# Reshaping a nanobody against a bacterial CdiI protein

We began with a nanobody that laid its three CDR loops across the helices and neighbouring loops of its target, a bacterial CdiI immunity protein domain-containing protein.

Target sequence: MQENFKIHFPLTYQLLGAWFSDADYEDLSDQEIINEYKKVSKSERLASLIREMNIILQIKNIDKDYISKLSNVYFEGRNDLFQWLNELYTYLTED

Starting nanobody: EVQLVESGGRLVRTGGSLRLSCAASGFTDEIDVMGWFRQAPGKEREVVAAIIIPPDNPWHADSVKGRFTISRDNAKNTVYLQMNSLKPEDTAVYYCAALVWDEETLTLSIYWGQGTQVTVSS

Modelled complex:
């Protein structure tokens, strides 16, 4: 699945790999990072990201260690990964 | 709506093979994901394999890689799960699922089949 993650979930790949792994955002909370992403994203791009995250959260077909390496975020277990993704999803769908 | 009918579950010996099928009907052009989940006694339902329809690429859980293969017949809106080298721990009710995305409401709907029992004896 890791070799196919970028193919299936390109916007999630970009969010985690470019926004959450970026040292320039290290002083921002997760919610603040998501709010910046929303400010610069067109509505079609945001809708497509929300679709990707709905699929991920429903089928849970992703590897914890792969996502940890991509995002530079530590997860103790798979439950922690999906709780975190669910928080990001909540911030994406607010307002 | 989408309706799903599974078939093929039965009792097989360890090391045996079984093929499950799931036929979808209704508004099938809107399906974004088709897949197989399973639920063993006392456990939560878990994904086994799925096809994310664009680009129609199969995925398999690590516990079944190399043994199970999901495939889809797009012309008949049918997905299959070929199960080889079956183990007692594969014993479960297997459910077909279809996920439908609504771009206007930004919601994902999930439709389940009735389930088909697979039992793998020692």
């Amino acid at each position: 699945m890791q070799e196919n993650f970028k193919i299936h979930f390109p916007l999630t790949y970009q969010l985690l790999g470019a926004w959450f792994s970026d040292a320039d955002y290290e002083d921002l909370s997760d919610q603040e990072i998501i709010n910046e992403y929303k400010k610069v994203s067109k509505s079609e791009r945001l809708a497509s990201l929300i679709r990707e995250m709905n699929i991920i959260l429903q089928i849970k077909n992703i590897d914890k260690d792969y996502i940890s390496k991509l995002s530079n975020v530590y997860f103790e277990g798979r439950n922690d990964l999906f709780q975190w993704l669910n928080e990001l999803y909540t911030y994406l769908t607010e307002d | 709506e989408v309706q799903l009918v599974e078939s093929g579950g039965r009792l097989v010996r360890t090391g045996g093979s079984l093929r499950l099928s799931c036929a979808a009907s209704g508004f099938t052009d809107e399906i974004d994901v088709m897949g197989w989940f399973r639920q063993a006694p006392g456990k939560e339902r878990e994904v086994v394999a799925a096809i994310i329809i664009p680009p129609d690429n199969p995925w398999h859980a690590d516990s079944v890689k190399g043994r199970f293969t999901i495939s889809r017949d797009n012309a008949k809106n049918t997905v299959y799960l070929q199960m080889n080298s079956l183990k007692p721990e594969d014993t479960a009710v297997y459910y077909c699922a279809a996920l439908v995305w609504d771009e206007e409401t930004l919601t994902l709907s999930i439709y389940w089949g009735q389930g088909t029992q697979v039992t793998v004896s020692s």

All the structures and binding outcomes here were computed, and none was measured. Numbering runs sequentially along each chain rather than following an antibody scheme.

The nanobody's CDR3 lay along a target helix, with L106 against A47, W101 over I50, R51 and N54, and L99, L108 and I110 around Q58. From CDR1, D32 formed a salt bridge with the target's R51. CDR2 covered a second patch, around the target's H8, F9 and N61.

Each trial made substitutions in the best nanobody so far, which we will call the baseline, and was compared with it.

## Trial 1: D32L/N57Q/L99D

With D32L/N57Q/L99D, the modelled interaction got much weaker. In the baseline, D32 paired with the target's R51, N57 rested on H8 and L99 on Q58. The variant could not be placed reliably, so its contacts were unknown. Removing a salt bridge and putting a charge where a leucine had been were both plausible costs.

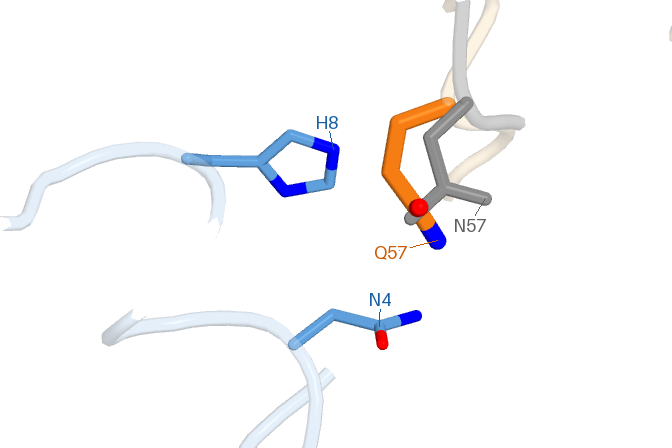
N57Q is overlaid on the baseline pose, with the old side chain gray, the new one orange, and target residues N4 and H8 blue. Each close-up shows one of several predicted models, with close polar atoms joined by dashes; the description keeps to bonds found in a majority of the models.

## Trial 2: N57T/W101D

N57T/W101D weakened the modelled interaction. In CDR2, T57 made a backbone hydrogen bond to the target's H8. In CDR3, however, the tryptophan had covered the target's I50, R51 and N54, and aspartate held none of them, despite the arginine's opposite charge. Losing that broad ring probably outweighed the gains.

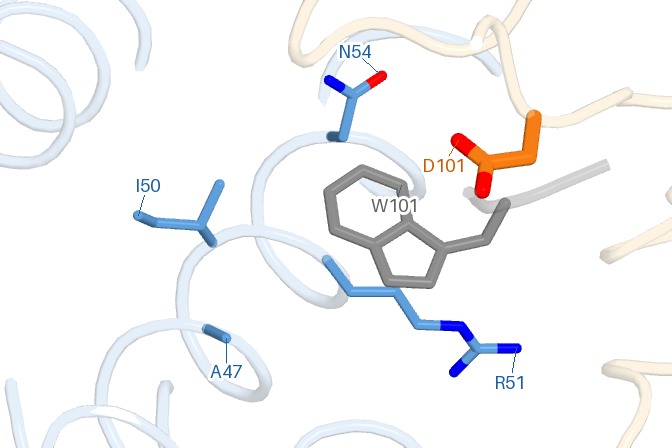
W101D is shown beside target residues A47, I50, R51 and N54.

## Trial 3: D32E/I52F/N57S

With D32E/I52F/N57S, the modelled interaction got stronger. F52 kept the isoleucine's contacts with the target's H8 and F9, now offering a ring to two aromatic neighbours. S57 stayed against H8 and added a hydrogen bond to it. These CDR2 changes may have compensated for E32, which only grazed the target's R51. This design became the baseline.

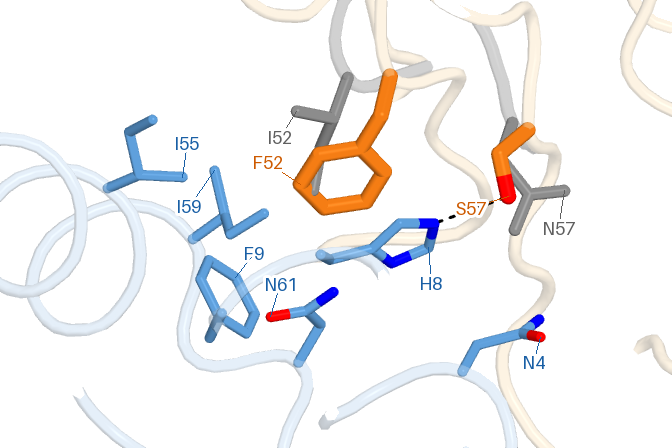
I52F and N57S appear with target residues including H8, F9 and I55.

## Trial 4: I53G/L99F/W101F

I53G/L99F/W101F made the modelled interaction weaker. F99 reached the target's Q58 as well as I59, but the nanobody's framework residue F37 lost I59, perhaps through crowding. F101 kept the target's I50 and R51 while giving up N54. Position 53 had no lasting contact either way, although glycine could have loosened CDR2.

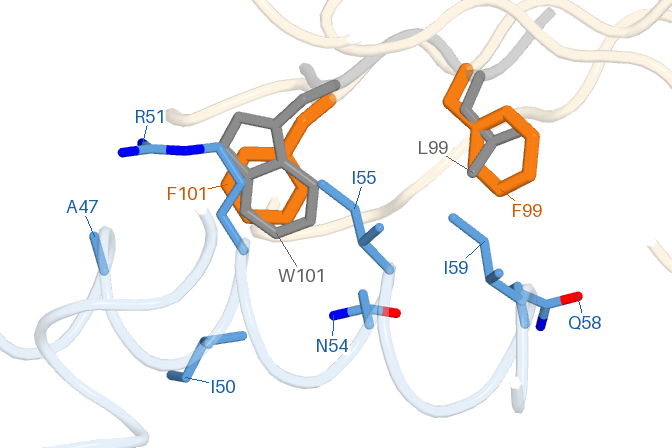
W101F and L99F are drawn with target residues including I50, R51, Q58 and I59.

## Trial 5: E30S/E103Y

E30S/E103Y strengthened the modelled interaction. Neither glutamate had held the target, and S30 in CDR1 did not either. Y103 in CDR3, though, settled against the target's R51, plausibly because an aromatic face suits arginine's flat, charged end. Elsewhere, the nanobody's P55 reached I7, while its S57 and H60 gained backbone hydrogen bonds to H8 and E3, respectively. Both substitutions were carried forward.

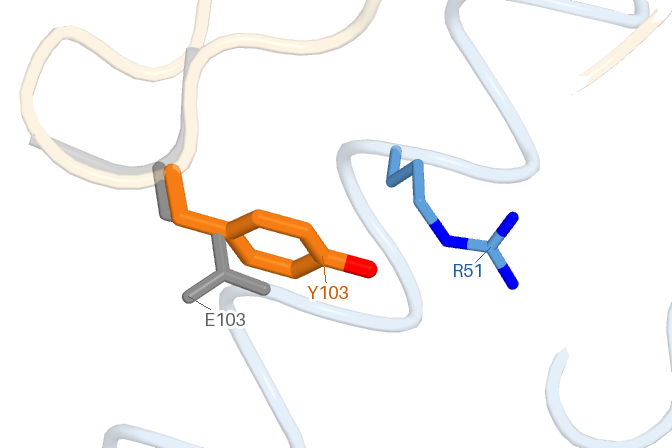
E103Y is shown next to the target's R51.

## Trial 6: E32L/P55V/W59S

After E32L/P55V/W59S, the modelled interaction was weaker. In this baseline E32 formed a salt bridge with the target's R51, which leucine could touch but not pair with. V55 only brushed the target's I7, where proline had sat. S59 hydrogen-bonded to the target's N61 but lacked the tryptophan's packing against E3 and N61, and nearby hydrogen bonds to E3 and N4 disappeared. Any of these losses could have mattered.

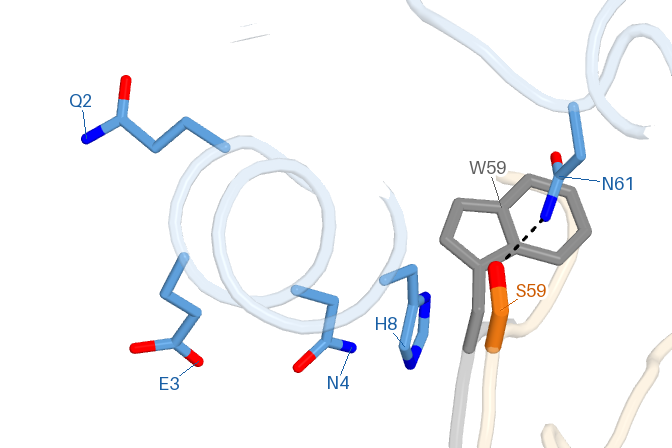
W59S appears among target residues Q2, E3, N4, H8 and N61.

## Trial 7: D29S/E32D/W101F

D29S/E32D/W101F gave a stronger modelled interaction and became the new baseline. The restored D32 both lay against the target's R51 and formed the salt bridge, while position 29 stayed out of contact. F101 again gave up the target's N54, but its neighbours Y103 and L106 gained A47 and I50, respectively. Perhaps the smaller ring let CDR3 settle closer. Notice that W101F had also been part of trial 4, so its companions or its background mattered.

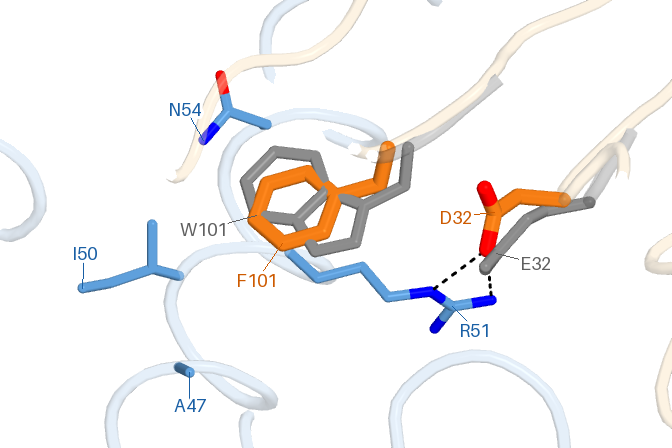
W101F and E32D are shown with target residues A47, I50, R51 and N54.

## Trial 8: D32R/S57P/L106V

D32R/S57P/L106V left the modelled interaction far weaker. No dependable binding arrangement emerged, so we can only reason from the baseline. Arginine put a positive charge where D32 had paired with the target's R51. Proline lacked the hydroxyl and backbone NH of S57, which had hydrogen-bonded to the target's N4 and H8. Valine shortened a side chain that had reached A47 and I50.

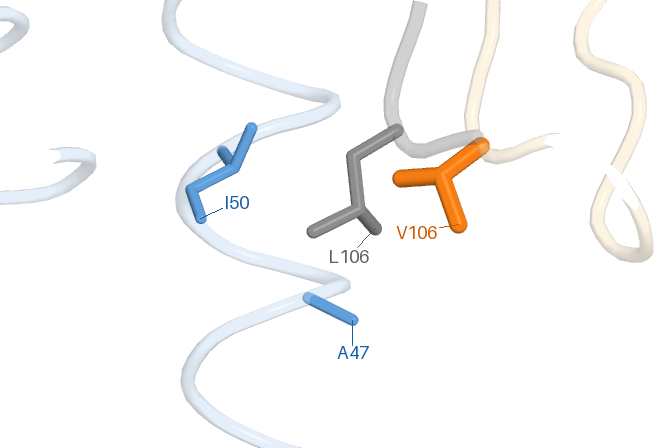
L106V is overlaid on the baseline pose beside target residues A47 and I50.

## Trial 9: F52I/Y103E

F52I/Y103E restored two starting residues, and the modelled interaction got much weaker. I52 still touched the target's H8, F9 and I55, although nearby S57 lost some hydrogen bonding. E103 abandoned the tyrosine's contacts with the target's A47 and R51. That was the more visible loss, but the two reversions were not tested separately.

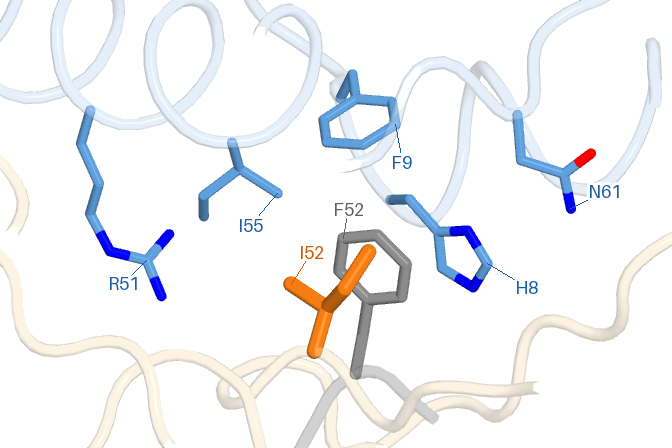
F52I is drawn with target residues including H8, F9 and I55.

## Trial 10: A50Q/F101Y

With A50Q/F101Y, the modelled interaction weakened sharply. In CDR2, A50 had scarcely reached the target's I59, whereas glutamine lay against it and hydrogen-bonded to N61. Y101 kept the phenylalanine's contacts and added hydrogen bonds to the target backbone at A47 and R51. The nanobody's F37, P55 and S57 each lost some contact, but the contacts did not readily explain so large a drop. Burying new polar groups may have cost more than their bonds repaid.

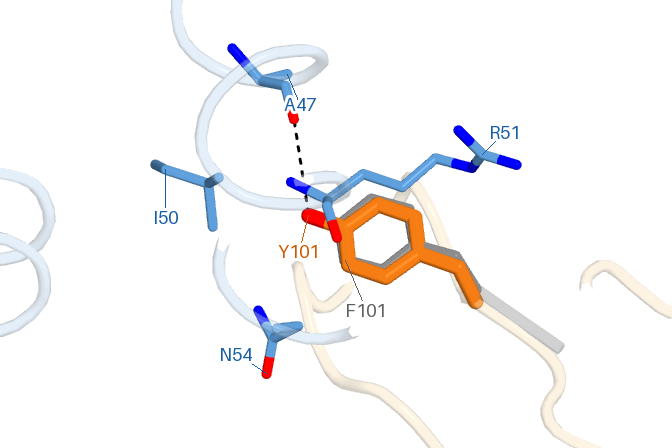
F101Y appears beside target residues A47, I50, R51 and N54.

## Trial 11: L99V/Y103M/L106I

The CDR3 substitutions L99V/Y103M/L106I produced a weaker modelled interaction. V99 only skimmed the target's I55 and I59, and I106 only skimmed I50, where both leucines had fitted closely. M103 kept the tyrosine's partners, A47 and R51, without offering a ring. Side chains that branch next to the backbone seemed to reach this helix less well than leucine.

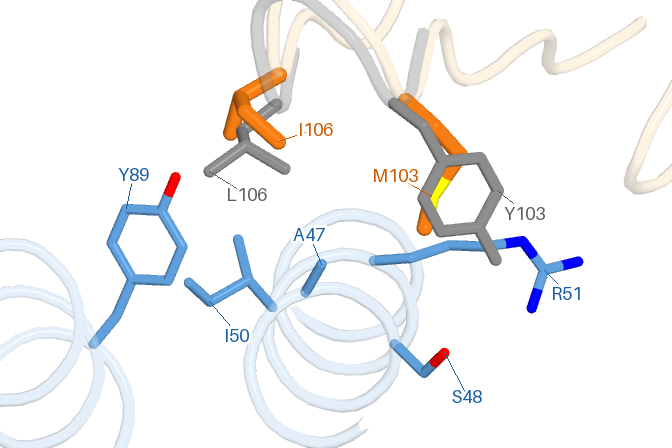
Y103M and L106I are shown with target residues including A47, I50 and R51.

## Trial 12: P58T/S109T/I110T

P58T/S109T/I110T left the modelled interaction about the same, and the baseline stayed. Position 58 in CDR2 kept its backbone hydrogen bond to the target's N4, which apparently did not require proline. In CDR3, position 109 remained out of contact, and T110 met the target's Q58 as isoleucine had.

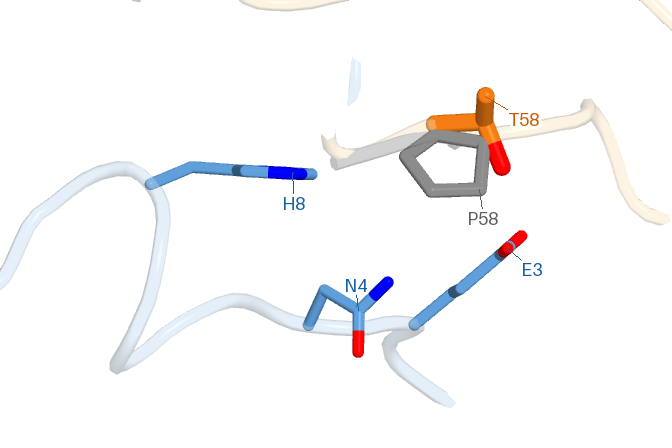
P58T is drawn near target residues E3, N4 and H8.

## Trial 13: S109T/I110T

With S109T/I110T alone, the modelled interaction was essentially unchanged, and neither substitution was kept. T109 again made no lasting contact. T110 drew back from the target's Q58, while the nanobody's L99 moved against it. Set beside trial 12, this suggested that P58T had contributed little either way.

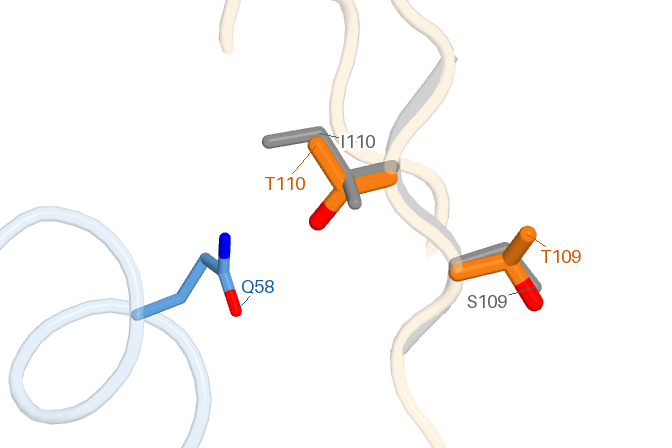
I110T and S109T are shown with the target's Q58.

## Trial 14: S57N/L106W/I110Q

S57N/L106W/I110Q weakened the modelled interaction. W106 spread beyond the target's A47 and I50 to L46 and T93, and Q110 added a hydrogen bond to Q58. However, N57 lacked serine's bond to the target's N4, and nanobody residues 57 to 60 all lost hydrogen bonds involving backbone atoms. The wider CDR3 contact apparently did not make up for that disturbance.

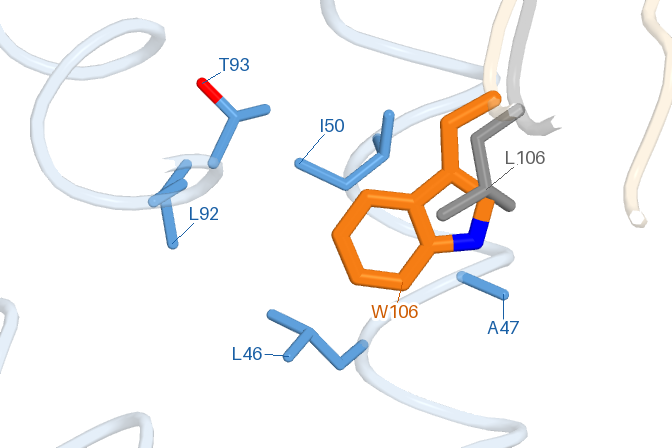
L106W appears among target residues L46, A47, I50, L92 and T93.

## Trial 15: A50W/S57H/W59Q

Following A50W/S57H/W59Q, the modelled interaction got weaker. W50 reached the target's I59 and N61, but the nanobody's F37 lost I59 and its F52 lost I55, suggesting that the bulky ring displaced them. H57 still hydrogen-bonded to the target's H8, though not to N4. Q59 touched N4 in place of the tryptophan's partners, E3 and N61.

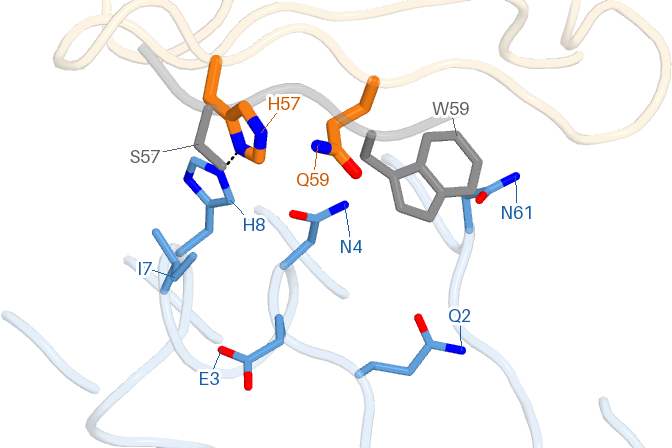
S57H and W59Q are drawn with target residues including E3, N4, H8 and N61.

## Trial 16: F52W/S57G/Y103D

F52W/S57G/Y103D made the modelled interaction much weaker. W52 stayed on the target's H8 and F9 but traded I55 for I59. G57, with no side chain, kept only the backbone hydrogen bond to H8. D103 lost the target's A47 and R51, just as glutamate had. The losses at 57 and 103 looked the likeliest causes.

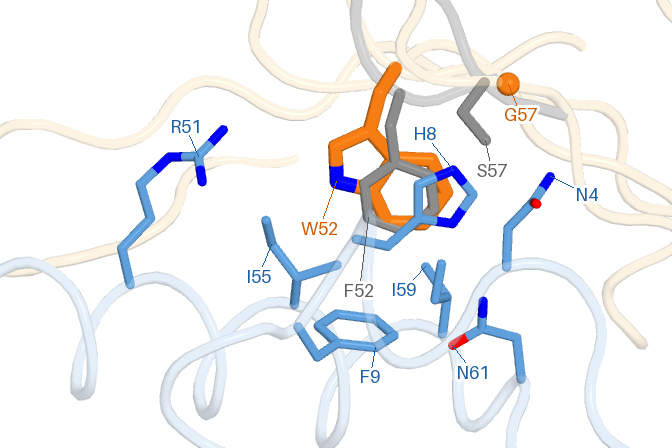
F52W and S57G appear with target residues including N4, H8, F9, I55 and I59.

## Trial 17: V33A/P54E/Y103E

With V33A/P54E/Y103E, the modelled interaction became far weaker. Shortening V33 in CDR1 removed its contact with the target's I55, and the nanobody's F52 slipped from I55 to I59. Position 54 had no lasting contact before or after, although proline may have helped shape CDR2. E103 once more failed to hold the target's A47 and R51.

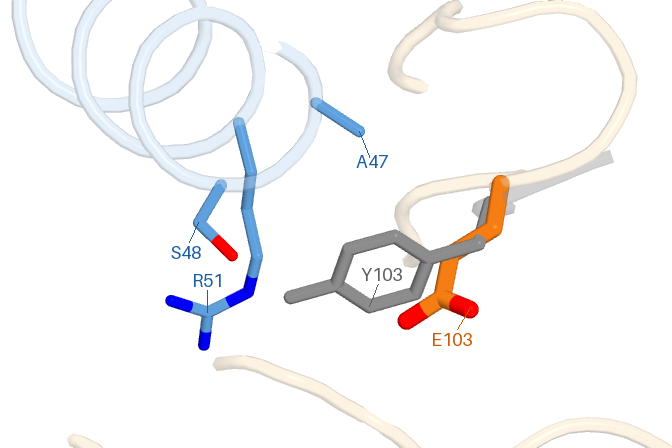
Y103E is shown beside target residues A47, S48 and R51.

## The resulting design and what this target wants

The best design was the one from trial 7, with a modelled interaction far stronger than at the start and a confidently predicted interface. It carried D29S/E30S/I52F/N57S/W101F/E103Y, position 32 having returned to aspartate.

Final nanobody: EVQLVESGGRLVRTGGSLRLSCAASGFTSSIDVMGWFRQAPGKEREVVAAIFIPPDSPWHADSVKGRFTISRDNAKNTVYLQMNSLKPEDTAVYYCAALVFDYETLTLSIYWGQGTQVTVSS

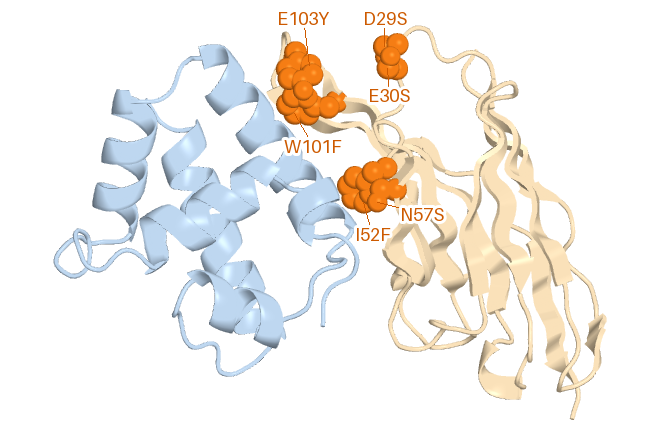
The final complex is shown with the target pale blue, the nanobody pale orange, and side chains that differ from the start as orange spheres.

Because substitutions came in groups, the preferences at single positions are inferences. At the target's R51, the predictions favored an acid at nanobody position 32 together with aromatic rings, phenylalanine at 101 and tyrosine at 103. Along the rest of that helix, from A47 to I59, they favored hydrophobic contact from the nanobody's V33, F37 and leucines at 99, 106 and 108.

At the second patch, they favored the nanobody's F52 against H8 and F9, a small hydrogen-bonding serine at 57 for N4 and H8, P55 beside I7, and W59 across E3 and N61. Nanobody positions 58, 109 and 110 tolerated threonine.

The predictions went against designs that put an acid at 99, 101 or 103, removed the acid at 32, enlarged A50, or disturbed the hydrogen bonds of residues 57 to 60. They favored new contacts that left this existing fit intact.